Client: The target is a CpsD/CapB family tyrosine-protein kinase from Sporolactobacillus.

Target sequence: MKKRHDFDRPKLFFNSRMRSGSLCAEQYRIIRSNLDILQKRNAFKSLLITSPGKKEGKTTVAINLAVLMARQGNRVLIIDADALHPVIHQFFSLNNNEGLIDVLKKKESIESLVQETAAKNLYVLAGKSIDPETAEWIGIEQISDLMNEAAAHFDRIIVDASSVLMHSSTPLFANRCDGTVIVAKTNATRKKAINEAKEKLIQAQAKILGLILNDYPVLKQYLA

Starting minibinder: MTPEEKFNKILEEFIEAVKKEGGEVGITFLIAFFKLIQEADSEEERKFYREQLRKNSKIMEEVLKEAGDDPEFIKFFMKLLKKIAKK

Predicted starting complex, target first:
Amino acid sequence: MKKRHDFDRPKLFFNSRMRSGSLCAEQYRIIRSNLDILQKRNAFKSLLITSPGKKEGKTTVAINLAVLMARQGNRVLIIDADALHPVIHQFFSLNNNEGLIDVLKKKESIESLVQETAAKNLYVLAGKSIDPETAEWIGIEQISDLMNEAAAHFDRIIVDASSVLMHSSTPLFANRCDGTVIVAKTNATRKKAINEAKEKLIQAQAKILGLILNDYPVLKQYLA
Amino acid sequence: MTPEEKFNKILEEFIEAVKKEGGEVGITFLIAFFKLIQEADSEEERKFYREQLRKNSKIMEEVLKEAGDDPEFIKFFMKLLKKIAKK
Repeated sequence: MKKRHDFDRPKLFFNSRMRSGSLCAEQYRIIRSNLDILQKRNAFKSLLITSPGKKEGKTTVAINLAVLMARQGNRVLIIDADALHPVIHQFFSLNNNEGLIDVLKKKESIESLVQETAAKNLYVLAGKSIDPETAEWIGIEQISDLMNEAAAHFDRIIVDASSVLMHSSTPLFANRCDGTVIVAKTNATRKKAINEAKEKLIQAQAKILGLILNDYPVLKQYLA
Repeated sequence: MTPEEKFNKILEEFIEAVKKEGGEVGITFLIAFFKLIQEADSEEERKFYREQLRKNSKIMEEVLKEAGDDPEFIKFFMKLLKKIAKK
């Protein structure tokens, strides 16, 4: 007796969980190793990190992965595309006088605006809050040009995007990245939000690579 | 929780996690301290957290060294810590 639905479900590349009491660094190493495997198979360069809602740990995941990839010797660009809460420049003690929007609006080169961090091989394109009028004109073409330019100069690109249920630009960025990872807090009521986030990303034709379930107390309590 | 209790909880978790997992996990705790300062209820509370971070910076550095971390990573970590604690 054969089963028709063996082929019906999309496969995630990985499903990682940061549990209360789990070893945090080892989990980031496992995620990094899984992404390295994908890279060898698929010429993968760009990864979008998002979450369904606020304070689910997406920015912490993005920074940790970027640092680990840079320590491997990769030239890593982290793009702060969080239109609501751009904080990466503050964490790295950099300015955001110019950054992502200036590249998108003025067609200035990424090379002129990226900033070095204290971490060898790690670079930041800073972000700003995006007003609704600016958000309305940002489209696939502008983002595609940005991502193509970034890929020409960097080995890995990590895009820290706004929460996907909270900002319309995130699905557009996800469409132009090689893969997307969703970070979500473990919560029974969050399953619906995770499914809504997945649906929005699928509608944007994003490649969802994985889900990180954040159950680690520090990530749940103190982080975006 | 008092500001002192909040700070000490993160610090204790940092020490335990770095000893168990190595220094790379410390970035998560730097972000936690950064967030604690940003979400503080008052400027006095922010000043308190920054002072506590400065007071404990040598202990955090020694914990990273005892975990066997790469000196270049420790230098990067301590540079970020000092900048977060500066203002």

Consultant: All the structures and binding effects discussed here are computed rather than measured.

Client: What does K83L, in the binder's fourth helix, do?

Consultant: It is predicted to be deleterious. Leucine lies against the target's S93 just as lysine does, so the contacts don't explain the loss, though a purely hydrophobic side chain may suit that polar neighbor poorly. K83 stays.

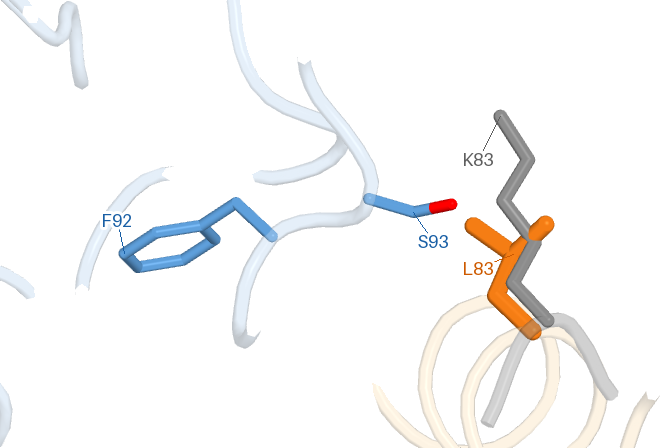
Close-up of K83L near target F92 and S93, with the old side chain gray, the new one orange and target residues blue. Throughout, dashed lines are the polar contacts of just the one model drawn; the text counts only contacts that most of the models share.

Client: What about L30K with K35G, both in the second helix?

Consultant: The pair is computed to be strongly unfavorable and is dropped. Binder L30 and K35 normally touch the target's F91 and L223, respectively, but this design has no reliable bound structure. A charge beside the aromatic ring could be costly, as could a helix-loosening glycine.

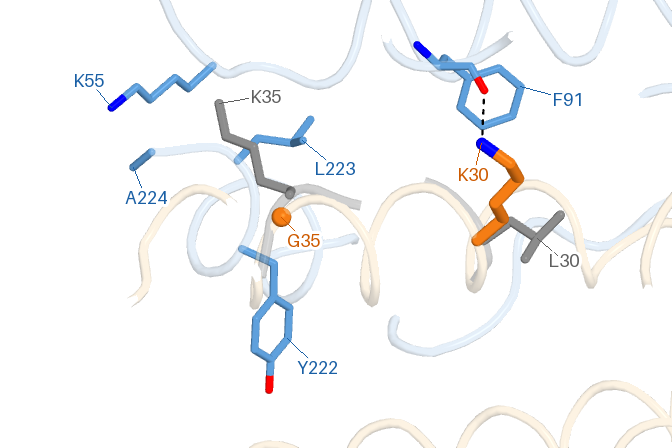
L30K and K35G, with target K55, F91, Y222, L223 and A224.

Client: And Q38M in the second helix with L80V in the fourth?

Consultant: This design is predicted to bind more tightly and becomes the best design so far. Methionine gives up glutamine's hydrogen bond to target Q90 and only grazes it. Valine keeps leucine's contact with target F91 but loses F92. Meanwhile, binder I27 and F34 gain contacts with target V67 and V87, respectively. The hydrophobic face may settle in better, but neither mutation can be credited alone.

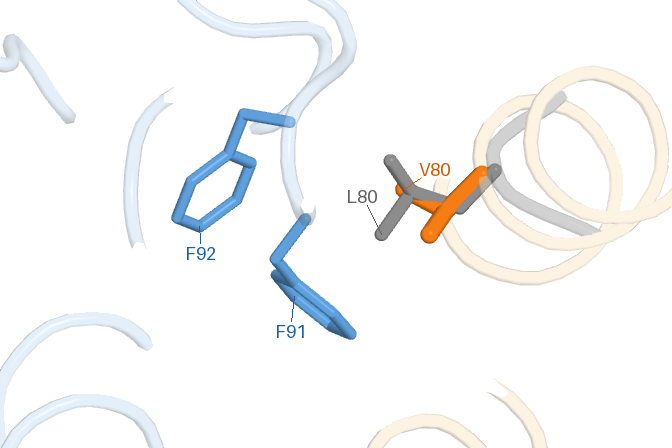
L80V beside target F91 and F92.

Client: How do A17L in the first helix and F34Y in the second fare?

Consultant: Weaker binding is predicted, so neither is kept. Leucine reaches target G21, where alanine makes no steady contact. Tyrosine hydrogen-bonds to target Q90 but loses phenylalanine's contacts with V87 and F91, and binder I84 also leaves F91. The new interactions, including a salt bridge from binder E39 to target K55, may not repay that lost hydrophobic packing.

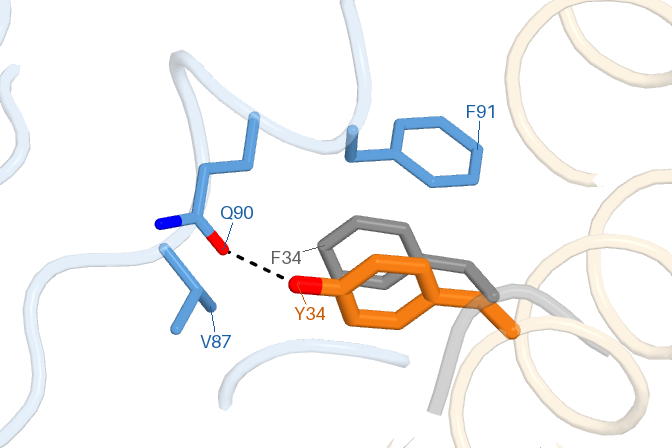
F34Y with target V87, Q90 and F91.

Client: What happens with E5D, in the first helix?

Consultant: It is predicted to be neutral. Neither side chain touches the target consistently, and the negative charge is preserved. The best design so far keeps E5.

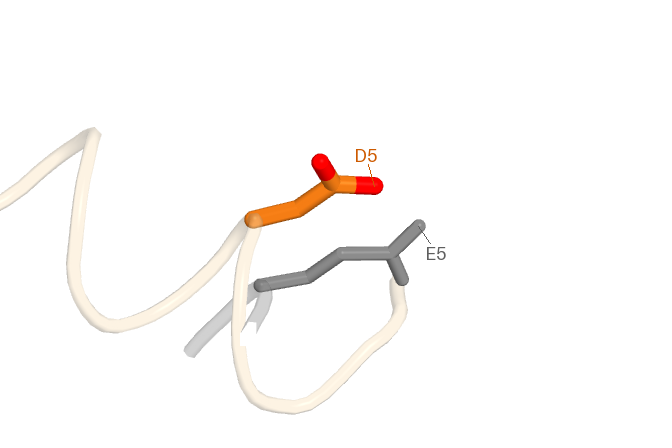
E5D, with no target residue close enough to be drawn.

Client: How about E21F in the first helix with F76L in the fourth?

Consultant: They are predicted to be highly deleterious, leaving the binder's placement uncertain, and are discarded. Binder E21 hydrogen-bonds to the backbone of target C24 and A25, which a phenylalanine side chain cannot do. Binder F76 nestles among target V67, F92, A118 and A119, a space leucine may fill less well. Either loss could be responsible.

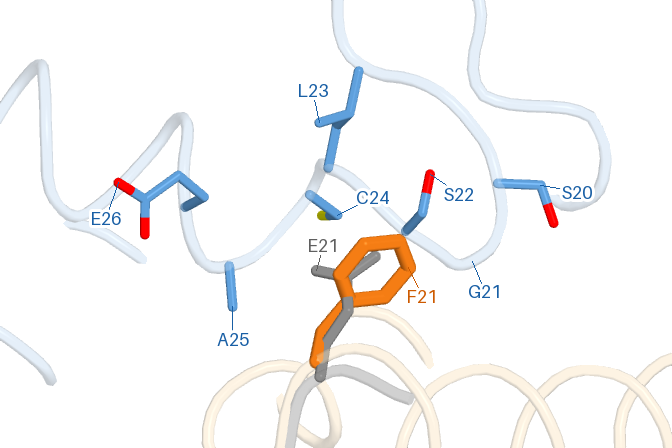
E21F laid onto the earlier design's pose, beside target S20 through E26.

Client: What of I27D with L30F, in the second helix?

Consultant: This design is predicted to bind much more weakly, with no dependable pose, and is set aside. Binder I27 rests against target N64 and V67, and L30 against F91. Aspartate would bring charge to a partly hydrophobic surface, while phenylalanine might crowd F91.

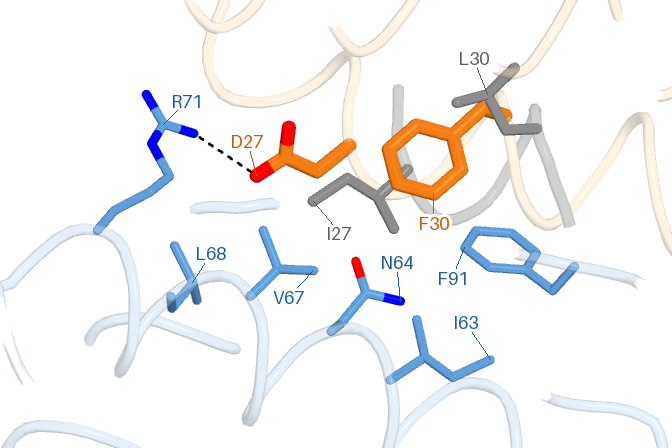
I27D and L30F among target I63, N64, V67, L68, R71 and F91.

Client: And I27E alone?

Consultant: The computed effect is strongly unfavorable, so it is not kept. No trustworthy complex emerges, and here a single mutation is enough. Glutamate is longer than aspartate, but it would still put a charge where isoleucine meets target V67.

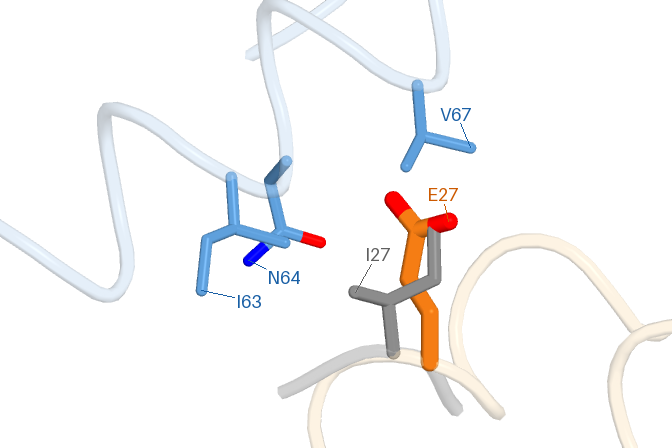
I27E near target I63, N64 and V67.

Client: What does I27N give?

Consultant: Much weaker predicted binding, again without a convincing pose. Asparagine is uncharged, so charge cannot be the whole explanation. The position probably needs a hydrophobic side chain against target V67, despite the polar N64 alongside. I27 stays.

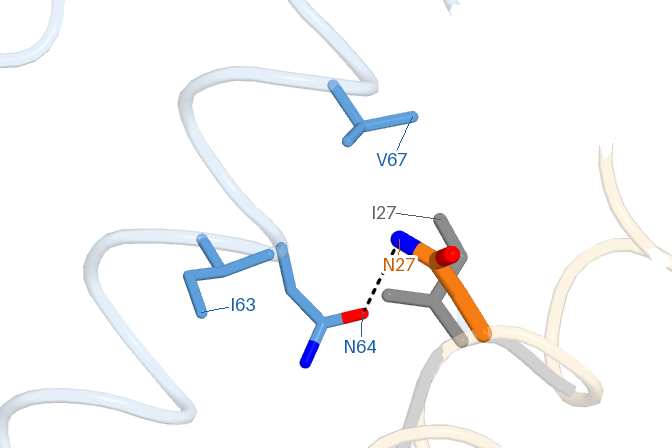
I27N near target I63, N64 and V67.

Client: What about E5A with E24R, which is in the second helix?

Consultant: The combination is predicted to be severely deleterious and is rejected, with its binding mode unresolved. Binder E24 forms salt bridges with target R29 and R71 and also touches L68. Arginine would face like charges there. Since E5 has no steady target contact, that reversal is the likelier cause, though it is not tested alone.

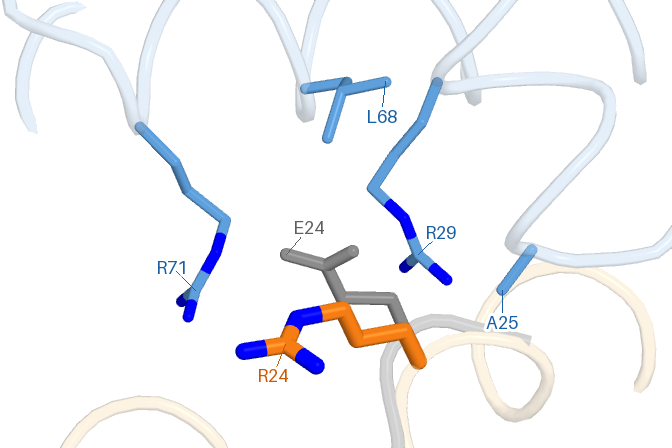
E24R with target A25, R29, L68 and R71.

Client: How do I10V in the first helix and F73H in the fourth compare?

Consultant: They are computed to be unfavorable, and both are dropped. Valine still touches target Y222, and histidine still lies against target R71, but binder I27 loses target V67. A shorter side chain and a more polar ring may fit less snugly, though the contacts cannot say which matters.

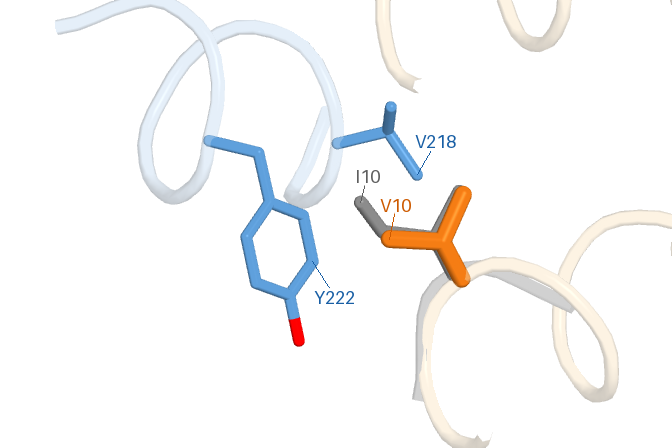
I10V beside target V218 and Y222.

Client: And D70Y, in the loop before the fourth helix, with F76Q?

Consultant: Binding is predicted to be far weaker, with no well-defined complex, so neither carries forward. Tyrosine cannot reproduce the salt bridge from binder D70 to target R71. Glutamine would put a polar amide in the hydrophobic patch that F76 occupies. Both could contribute.

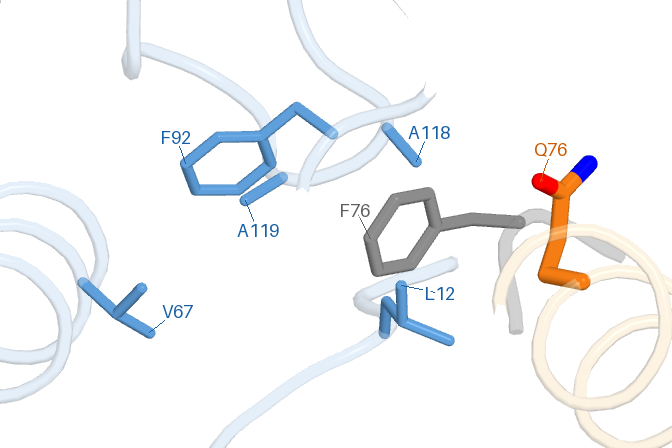
F76Q among target L12, V67, F92, A118 and A119.

Client: What does F76Y do by itself?

Consultant: It is predicted to be strongly deleterious, and the binder cannot be placed with confidence. Only a hydroxyl is added, which suggests that the site formed by target V67, F92, A118 and A119 has little tolerance for extra length or polarity. With the leucine and glutamine designs, this points to a close fit for phenylalanine, which stays.

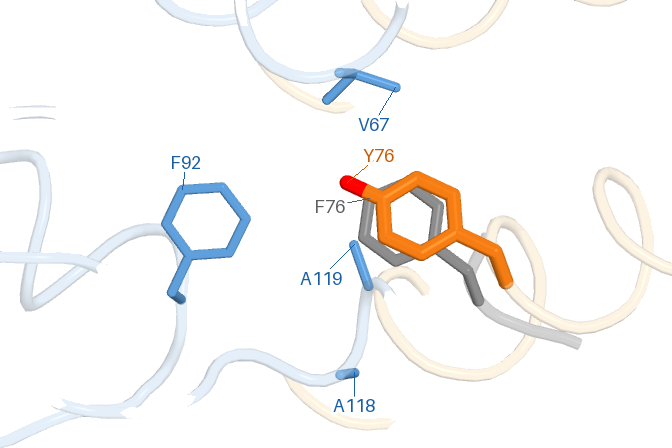
F76Y with target V67, F92, A118 and A119.

Client: What about D69E, in that same loop, with K83N?

Consultant: This design is predicted to bind much more tightly and is now the best design so far. Aspartate at 69 has no steady target contact, whereas the longer glutamate reaches target R71 to form a salt bridge. Asparagine keeps lysine's contact with target S93 and adds a hydrogen bond to it. Both interactions plausibly help, in unknown proportion.

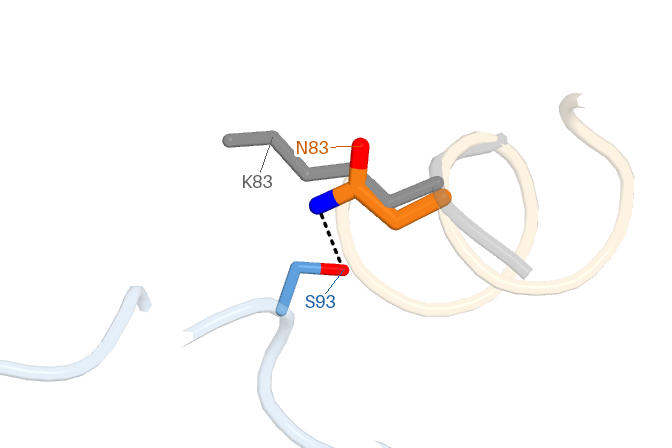
K83N beside target S93.

Client: How does K6R, in the first helix, fare?

Consultant: It is predicted to be beneficial, and it joins the best design so far. Lysine only brushes target Q221 and Y222, while arginine lies against Y222. Its flat guanidinium group may suit the aromatic ring well enough to outweigh the contacts that binder I10 and F29 lose with target L219.

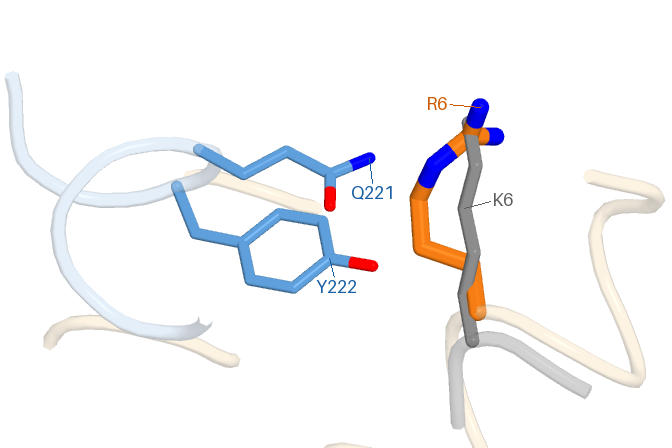
K6R with target Q221 and Y222.

Client: And N83K, restoring the starting residue?

Consultant: The reversion is computed to be unfavorable, so N83 stays. Either residue touches target S93, and asparagine's earlier hydrogen bond is not evident in this comparison. Farther away, binder E21 loses its hold on target A25 and its hydrogen bond to the S22 backbone, while binder E39 pairs with target K55. The mechanism is unclear, but asparagine itself appears to contribute. A short polar side chain may suit this spot better than lysine or leucine.

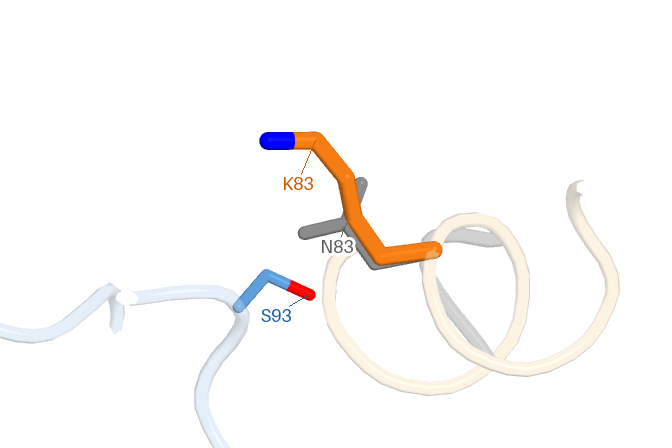
N83K beside target S93.

Client: What does K20Y, in the first helix, do?

Consultant: It is predicted to bind more weakly and is not kept. Lysine touches target S22, whereas tyrosine finds no steady partner. Binder E21 also loses contact with target A25, although it gains a hydrogen bond to the C24 backbone, and binder I10 and E39 pick up contacts. The rigid ring may follow this surface less well than flexible lysine.

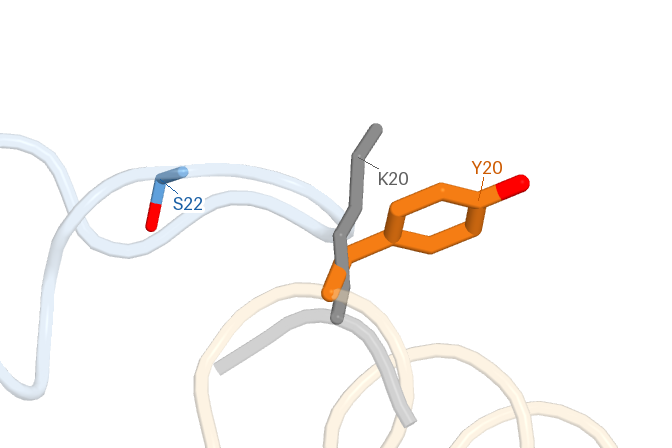
K20Y near target S22.

Client: Which design is best overall?

Consultant: The one carrying K6R, Q38M, D69E, L80V and K83N. It is predicted to bind much more tightly than the starting design, with a confidently modelled interface.

Final sequence: MTPEERFNKILEEFIEAVKKEGGEVGITFLIAFFKLIMEADSEEERKFYREQLRKNSKIMEEVLKEAGEDPEFIKFFMKVLKNIAKK

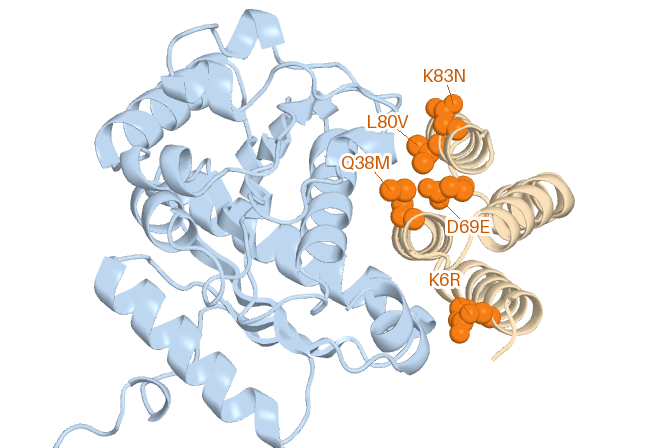
The whole final complex, with the target pale blue, the binder pale orange and side chains that differ from the start as orange spheres.

Client: So what does this target want from a binder?

Consultant: The predictions favor a hydrophobic center. Binder I27 sits against target N64 and V67, and F76 against target V67, F92, A118 and A119. These positions have the clearest evidence from single mutations. Binder L30, I31, F34, V80 and I84 gather around target F91.

Beside that center, they favor acidic residues facing the target's arginines, with binder E24 bridging R29 and R71, and E69 and D70 also engaging R71. Binder E21 supplies hydrogen bonds to the target backbone around S22 to A25. At the edges, the preferred binder residues are arginine at 6 against target Y222, lysine at 20 against target S22, and asparagine at 83 beside target S93.

The predictions argue against polar or charged residues at binder position 27, even an added hydroxyl at 76, tyrosine at 20, and leucine or lysine at 83. Reversing the charge at 24 or removing the acidic groups at 21 or 70 also looks risky, though that evidence comes only from paired mutations.